# A nanobody against a Bacillaceae LysR family regulator

The target was a DNA-binding transcriptional regulator of the LysR family, from Bacillaceae.

Target sequence, possibly a single domain: MIKEGKYDLAIILDQKQEDPDLNFITIKEEQLVLVAKPDHHLVRFDHVSIKDLSGEKLIVTEQRCSYREIIENLYRSHAIRLEYSIELESIEAIKRCVSYGLGIAFLPLMTVVEEIKKGELACIPLSHPELNIYLQLVYHKKKWIPQSMQQLLNLLFLTGKS

Starting nanobody, numbered sequentially along the chain: QVKLQESGGGLVQPGESLTLSCAVSVRLNEDFQMGWYRQAPGKQREMVASISDTGNPIYLDSVKGRFTVSRDNTKNTVKLQMNSLKPEDTAIYYCNAIDISEYGALRYWGQGTQVTVSS

Computed backbone of the complex, before any changes:
């Protein structure tokens, strides 16, 4: 969308990436976490590998979501068949289904922090570099941008440098 | 960073009780999920009990009704009361802290304390 000139500025939640026509500014580091009902059998371990997920039902977001592609690639690269039970449009619906034991789900940590603190959800202790994602501001390198957006960019550069 | 120090381990007879304590180097608040893990010889370390600030404790099935986890945020301590101990409870017990915030989840481990229940 930005490359086609339809938008001046976008905010995305994705892995770090490079593009010859675009600038990417990291606003916040974020983590994809694997959540389950609190007594799920994988929650009890201090470490779980990608291969331990074989046979687990995955509740997924709509295919348009960038981090769904991250998860699909992660499964493929470890030769694990992705087995999902349902596809939902709402993160809130996913959280409810996970809490009822219908499956496990990868979600951004910021969307589940409160449920984890309340003990309604628990993290399966899976760590992988590909699960690191970033809230990023994206704009075209050579496209003219309005003064107000330049002020926003200056503010973000100052914050990131300080 | 966060430092955890366990105490209270020892050698006991079957049926006896022990209380493990974990001293935490920072103020415990709602961001911390605390827990006890154990590692028996030749086995993967596994969660025995977990306690968040407001949620119900979670227990490994084999210890439900025998073990009780509690936390005292004002004293920065977490305790594991272990009753009716069995030889299969023999393990190194580790205190664990997970600092959960919108900025990430970081796991911290203590050095462990040995619990041995004679067979």
């Amino acid at each position: 969308m930005i490359k086609e000139g339809k938008y001046d500025l976008a905010i995305i939640l994705d892995q770090k990436q490079e593009d010859p026509d675009l600038n990417f500014i990291t606003i916040k580091e974020e983590q994809l976490v694997l959540v389950a009902k609190p007594d799920h059998h994988l929650v009890r371990f201090d470490h779980v590998s990608i291969k331990d997920l074989s046979g687990e039902k995955l509740i997924v977001t709509e295919q348009r979501c960038s981090y769904r592609e991250i998860i699909e690639n992660l499964y493929r690269s470890h030769a694990i068949r992705l087995e999902y039970s349902i596809e939902l449009e709402s993160i809130e619906a996913i959280k409810r289904c996970v809490s009822y034991g219908l499956g496990i789900a990868f979600l951004p940590l910021m969307t589940v922090v409160e449920e984890i603190k309340k003990g309604e959800l628990a993290c399966i202790p899976l760590s992988h570099p590909e699960l690191n994602i970033y809230l990023q501001l994206v704009y075209h390198k050579k496209k003219w941008i309005p003064q107000s957006m330049q002020q926003l960019l200056n503010l973000l550069f100052l914050t990131g440098k300080s | 960073q966060v430092k955890l120090q366990e105490s209270g381990g020892g050698l006991v007879q079957p049926g006896e009780s022990l209380t493990l304590s974990c001293a935490v180097s920072v103020r415990l608040n709602e961001d911390f999920q605390m827990g006890w893990y154990r590692q028996a010889p030749g086995k993967q370390r596994e969660m025995v009990a977990s306690i968040s600030d407001t949620g119900n404790p979670i227990y490994l099935d084999s210890v439900k009704g025998r073990f009780t986890v509690s936390r005292d945020n004002t004293k920065n301590t977490v305790k594991l009361q272990m009753n009716s101990l069995k030889p299969e409870d023999t393990a190194i017990y580790y205190c664990n802290a997970i600092d959960i915030s919108e900025y990430g989840a970081l796991r911290y481990w203590g050095q462990g304390t040995q619990v041995t229940v004679s067979s």

All structures and binding effects here are model predictions, and experiments might show otherwise.

## CDR2 and CDR3 at the target's helix

The first variant combined S52Q/D53F/I100R. In the starting nanobody, which was the initial reference, S52 hydrogen-bonded to the backbone of target K117, D53 had no lasting contact, and I100 lay against V113 and I116 on the target's helix. The combination was predicted to impair binding severely, and no reliable pose emerged. A charged arginine may have suited that hydrophobic patch poorly, though any of the substitutions could have been responsible.

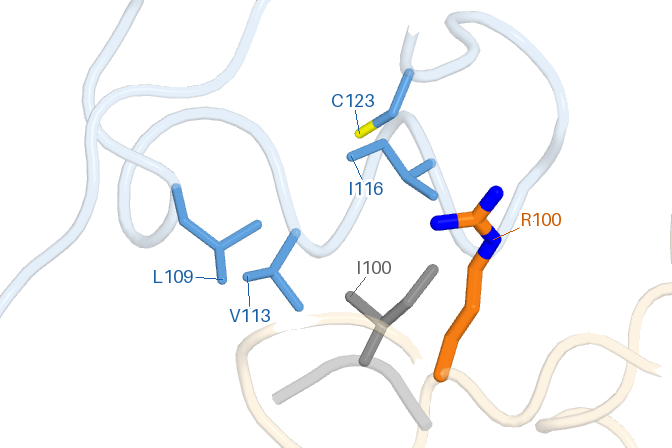
I100R is shown near target L109, V113, I116 and C123, with the old side chain gray, the new one orange and target residues blue. Each close-up shows one of several predicted models, with close polar atoms joined by dashes; the text goes by what most predictions agree on, which may be fewer bonds.

S52V alone removed the hydroxyl that bonded to target K117. Its predicted effect was positive, and it became the reference. Valine only grazed target I116, K117, K118 and G119, so the contacts explained little, but the serine's hydrogen bond was evidently dispensable.

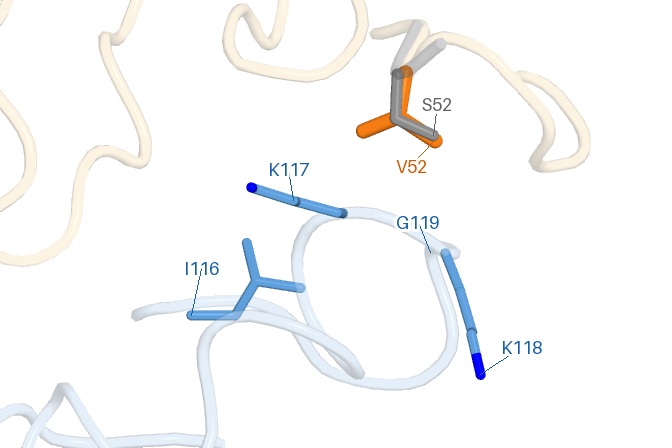
S52V is shown beside target I116, K117, K118 and G119.

Next came I100L/Y103F/R107M, all in CDR3. I100 now rested on target I116 and K117, while Y103 brushed target E29, Q31 and L109, and R107 brushed target P125. The variant was expected to hurt badly and could not be placed with confidence. Losing the tyrosine hydroxyl and the arginine charge may have mattered, but there was no dependable structure to say so.

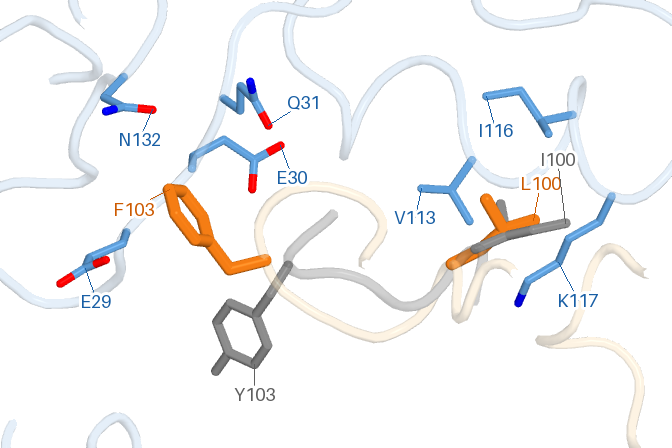
Y103F and I100L are shown with target E29, E30, Q31, V113, I116, K117 and N132.

## CDR1 opposite target K117

D31R reversed the charge of a CDR1 aspartate that formed a salt bridge with target K117. The substitution was predicted to impair binding. Arginine made only glancing contact with the lysine, as might be expected once an attractive pair had become two positive charges.

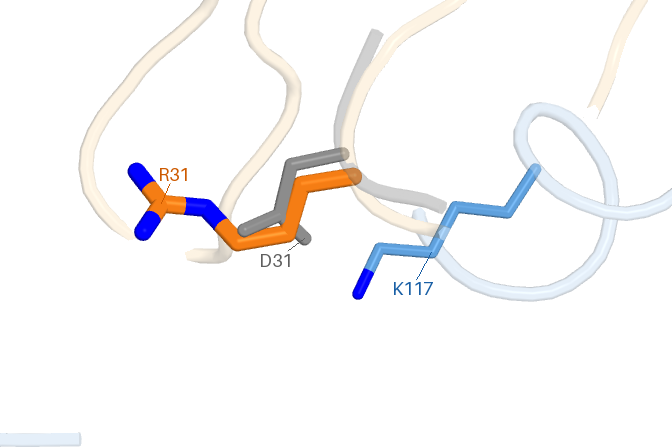
D31R is shown opposite target K117.

D31A trimmed the same salt-bridging aspartate to a methyl group. Here too the predicted effect was negative. Alanine scarcely reached target K117, and new packing of binder E30 on that lysine and binder Y103 on target E29 did not compensate. Since alanine brought no repulsion, the salt bridge itself was probably worth having.

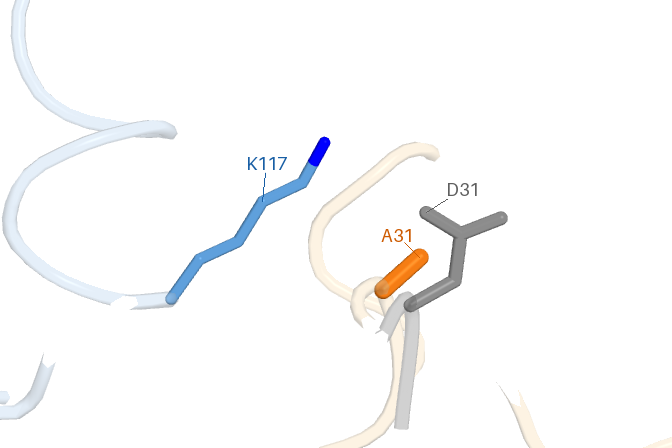
D31A is shown opposite target K117.

## The helix face and its flanks

With S52V still the reference, I58V/I100L/G104K altered both CDR2 and CDR3. I58 sat on target P38, I100 on target I116 and K117, and G104 lightly touched target Q31 and L109. This set was expected to help, and it became the new reference. V58 reached target D39 as well as P38, L100 covered target V113, I116 and K117, and binder Y103 settled on target M110, while K104 only skimmed target L109. Fuller nonpolar coverage of the helix was a plausible reason, although no single substitution could be credited. Leucine at 100 was at least compatible with the site, despite its earlier showing.

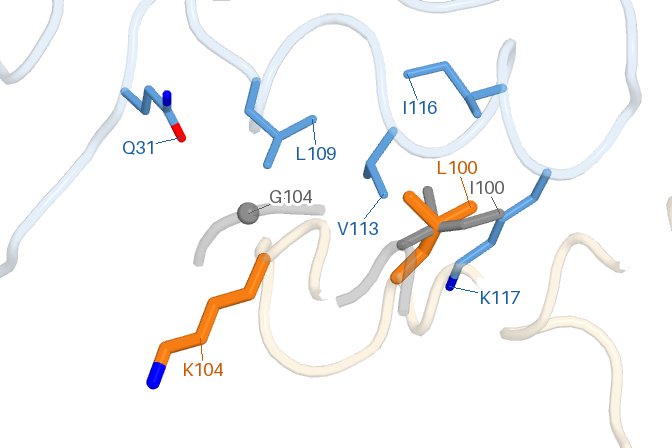
I100L and G104K are shown with target Q31, L109, V113, I116 and K117.

D31Y/L100Y/K104V replaced the aspartate paired with target K117, the leucine spanning target V113 to K117, and the lysine skimming target L109. Predicted binding was essentially unchanged, so the reference stayed. Y31 lay on target V113 and K117, Y100 shifted to target L109, I116 and C123, and V104 met target E29. Binder E30 also packed against target K117, and binder D53 and T54 formed backbone hydrogen bonds with it, while V52 lost target G119. The new contacts may have offset the missing salt bridge.

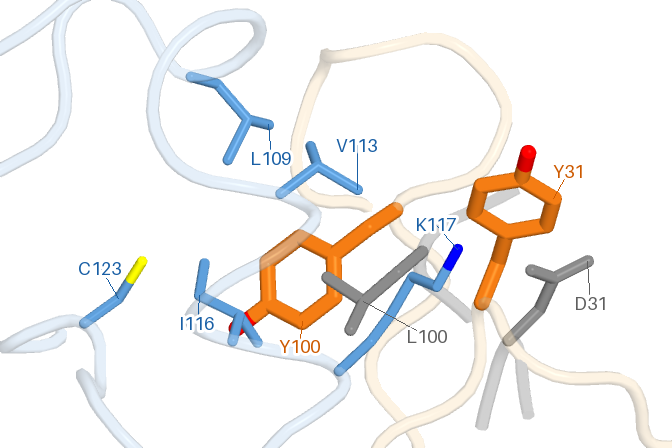
L100Y and D31Y are shown with target L109, V113, I116, K117 and C123.

Y103G removed the ring that rested on target M110 and V113. The predicted effect was neutral, and the tyrosine was kept. Glycine made only faint contact with target E30 and L109. The ring's packing apparently contributed little net benefit, a reminder that a visible contact need not be an important one.

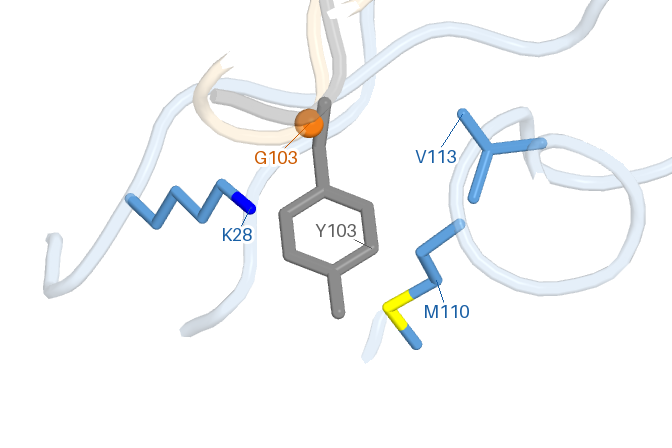
Y103G is shown with target K28, M110 and V113.

In G55W/V58N/Y103W, the outgoing residues were a glycine just touching target K118, a valine on target P38 and D39, and the tyrosine on target M110 and V113. Together the substitutions were predicted to impair binding sharply. W55 found no stable partner, N58 barely reached target P38, and binder V52 lost target G119. W103 did pack against target K28, E30 and M110, and binder A105 gained a backbone hydrogen bond to target Q31. Weaker CDR2 packing may have outweighed those CDR3 gains.

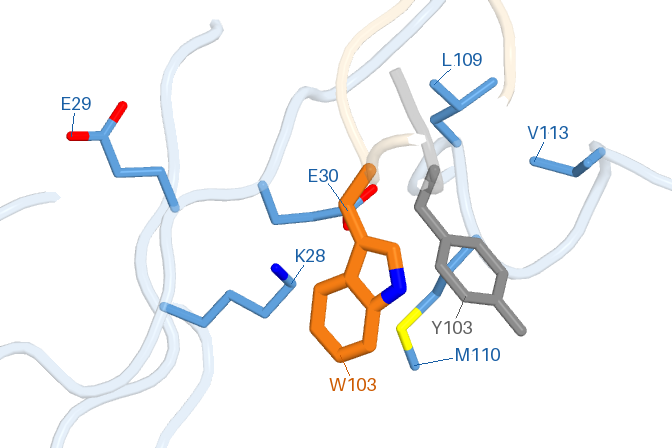
Y103W is shown with target K28, E29, E30, L109, M110 and V113.

D31R/L100M/Y103V changed the salt-bridge partner of target K117 along with the leucine and tyrosine covering target M110, V113, I116 and K117. The predicted effect was strongly negative, with no trustworthy pose. D31R had already been unfavorable alone and probably contributed, which left the methionine and valine hard to judge.

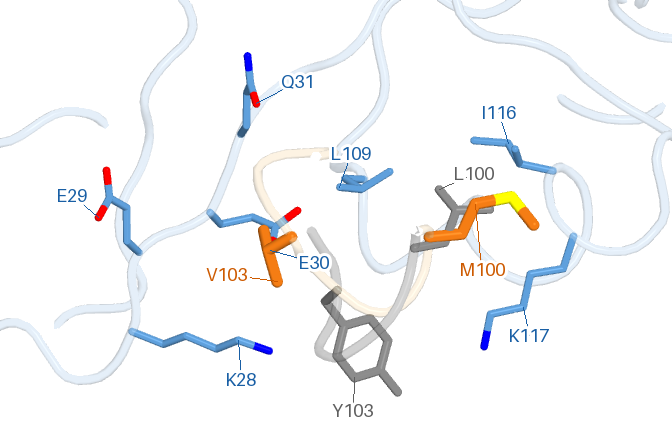
Y103V and L100M, laid onto the earlier design's pose, are shown with target K28, E29, E30, Q31, L109, I116 and K117.

## Around target K118 and L109

G55Y put a ring on the CDR2 glycine that grazed target K118. It was expected to hurt considerably. Tyrosine, like tryptophan before it, made no persistent target contact, and binder V58 lost target D39, although binder Y103 picked up target E30. The loop may have needed glycine's small size or backbone freedom to present its other residues.

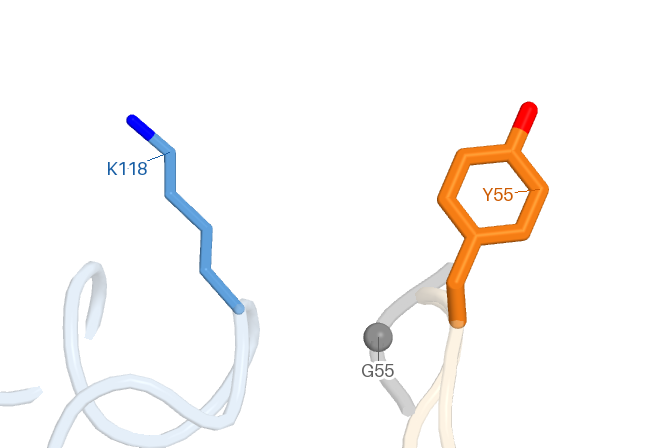
G55Y is shown near target K118.

Q33V/N56R/A105Y made a substitution in each CDR. Q33 had slight contact with target I116, N56 had no regular partner, and A105 just reached target L109. The variant was predicted to improve binding and took over as the reference. V33 and R56 engaged the target no more than their predecessors, whereas Y105 packed against target L109 and C123. A ring covering that nonpolar patch was the most visible explanation, though it was never tested alone.

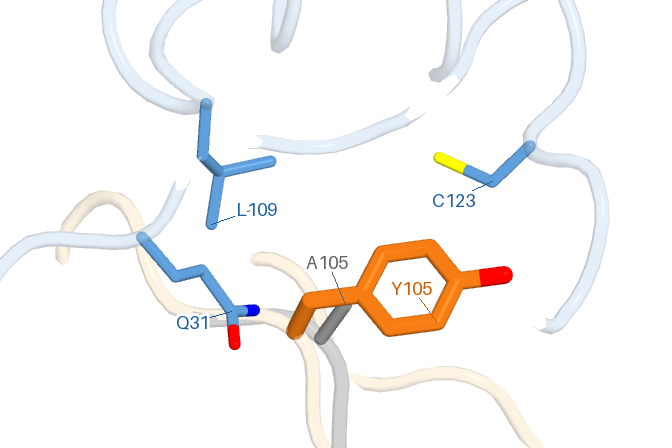
A105Y is shown with target Q31, L109 and C123.

## The patch from target I116 to G119

L100P placed proline where leucine lay on target I116 and K117. This was expected to hurt. Proline held only I116, and binder Y103 moved from target M110 and V113 to K28. Binder V33 gained packing on target I116 and binder Y105 a backbone hydrogen bond to target Q31, but these were not enough. Proline's shorter reach and constrained backbone probably reshaped CDR3.

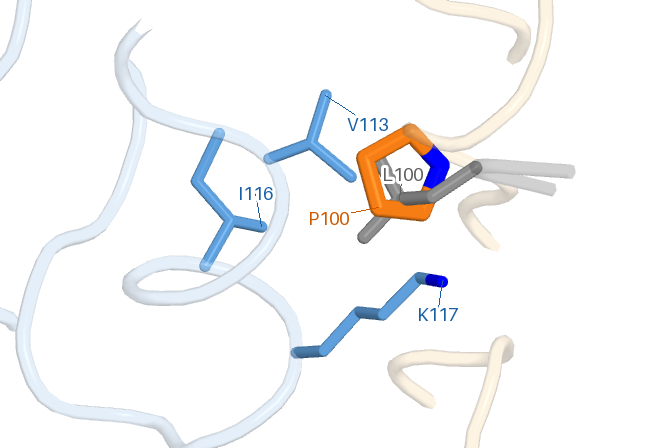
L100P is shown with target V113, I116 and K117.

V52Y/V58L/R107V enlarged the valines resting on target K117 to G119 and on target P38 and D39, and removed an arginine loosely touching target F45, D46 and P125. The predicted effect was negligible, and the variant was not carried forward. Y52 kept target K118 and G119, L58 kept only target P38, and V107 had no consistent contact. Meanwhile binder R56 hydrogen-bonded to the backbone of target K118 and binder Y105 reached target I116, so gains and losses may have cancelled.

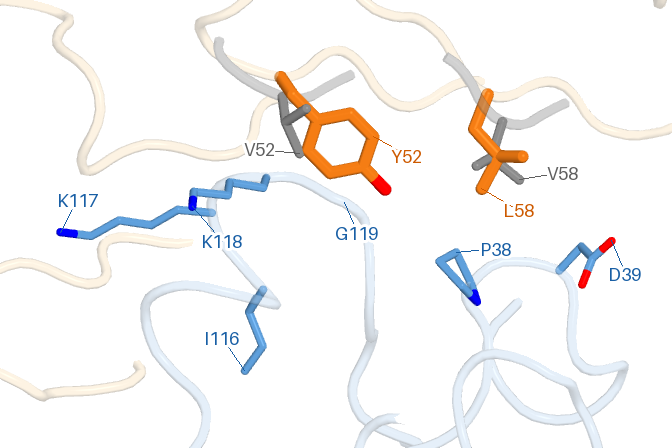
V52Y and V58L are shown with target P38, D39, I116, K117, K118 and G119.

L100Q exchanged the leucine on target I116 and K117 for a polar side chain of similar size. It was predicted to impair binding greatly. Glutamine retained only I116, and binder D31 lost its packing against target K117. An amide was probably a poor match for this nonpolar surface, and its effect seemed to spread to CDR1.

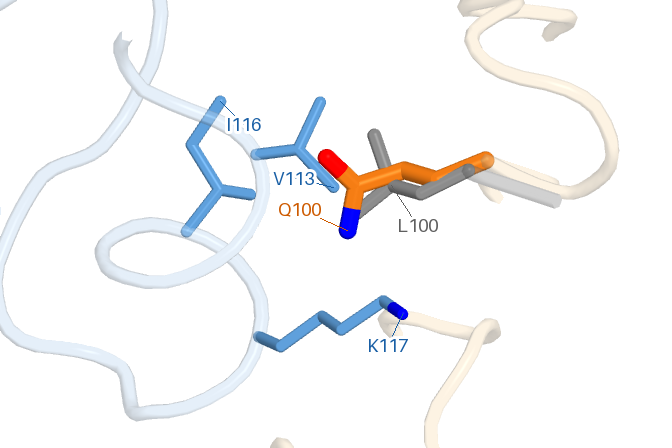
L100Q is shown with target V113, I116 and K117.

## The whole interface

The best design overall was the reference established by Q33V/N56R/A105Y, which also carried S52V and I58V/I100L/G104K. It had a confidently modelled interface and was predicted to bind far better than the starting nanobody.

Final sequence: QVKLQESGGGLVQPGESLTLSCAVSVRLNEDFVMGWYRQAPGKQREMVASIVDTGRPVYLDSVKGRFTVSRDNTKNTVKLQMNSLKPEDTAIYYCNAIDLSEYKYLRYWGQGTQVTVSS

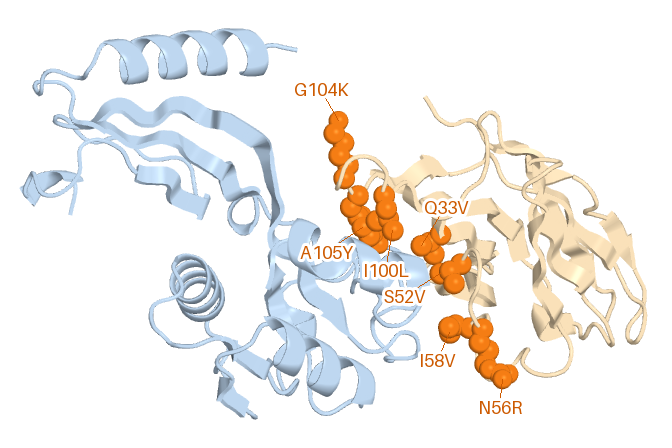
The final complex is shown with the target pale blue, the binder pale orange and the side chains that differ from the start as orange spheres.

The predictions favored nonpolar coverage of the target's helix, with a complementary charge at its edge. Leucine at binder position 100 suited target I116 and K117, and aspartate at 31 supplied the salt bridge to that lysine. Tyrosine at both positions was tolerated in one combination, without gain. Valine was preferred to serine at binder 52, beside target K117 to G119. Binder V58 on target P38 and D39, and binder Y105 on target L109 and C123, were favored only as parts of combinations, while the ring at binder 103 appeared optional.

The framework provided a second contact area that was never varied. Binder Q44 met target F45 and H47, M47 lay along target V43 and R44, and R45 and W109 packed on target D46, with the arginine forming a salt bridge.

The predictions argued against glutamine or proline at binder 100, arginine or alanine at 31, and bulky aromatic residues in place of the glycine at 55.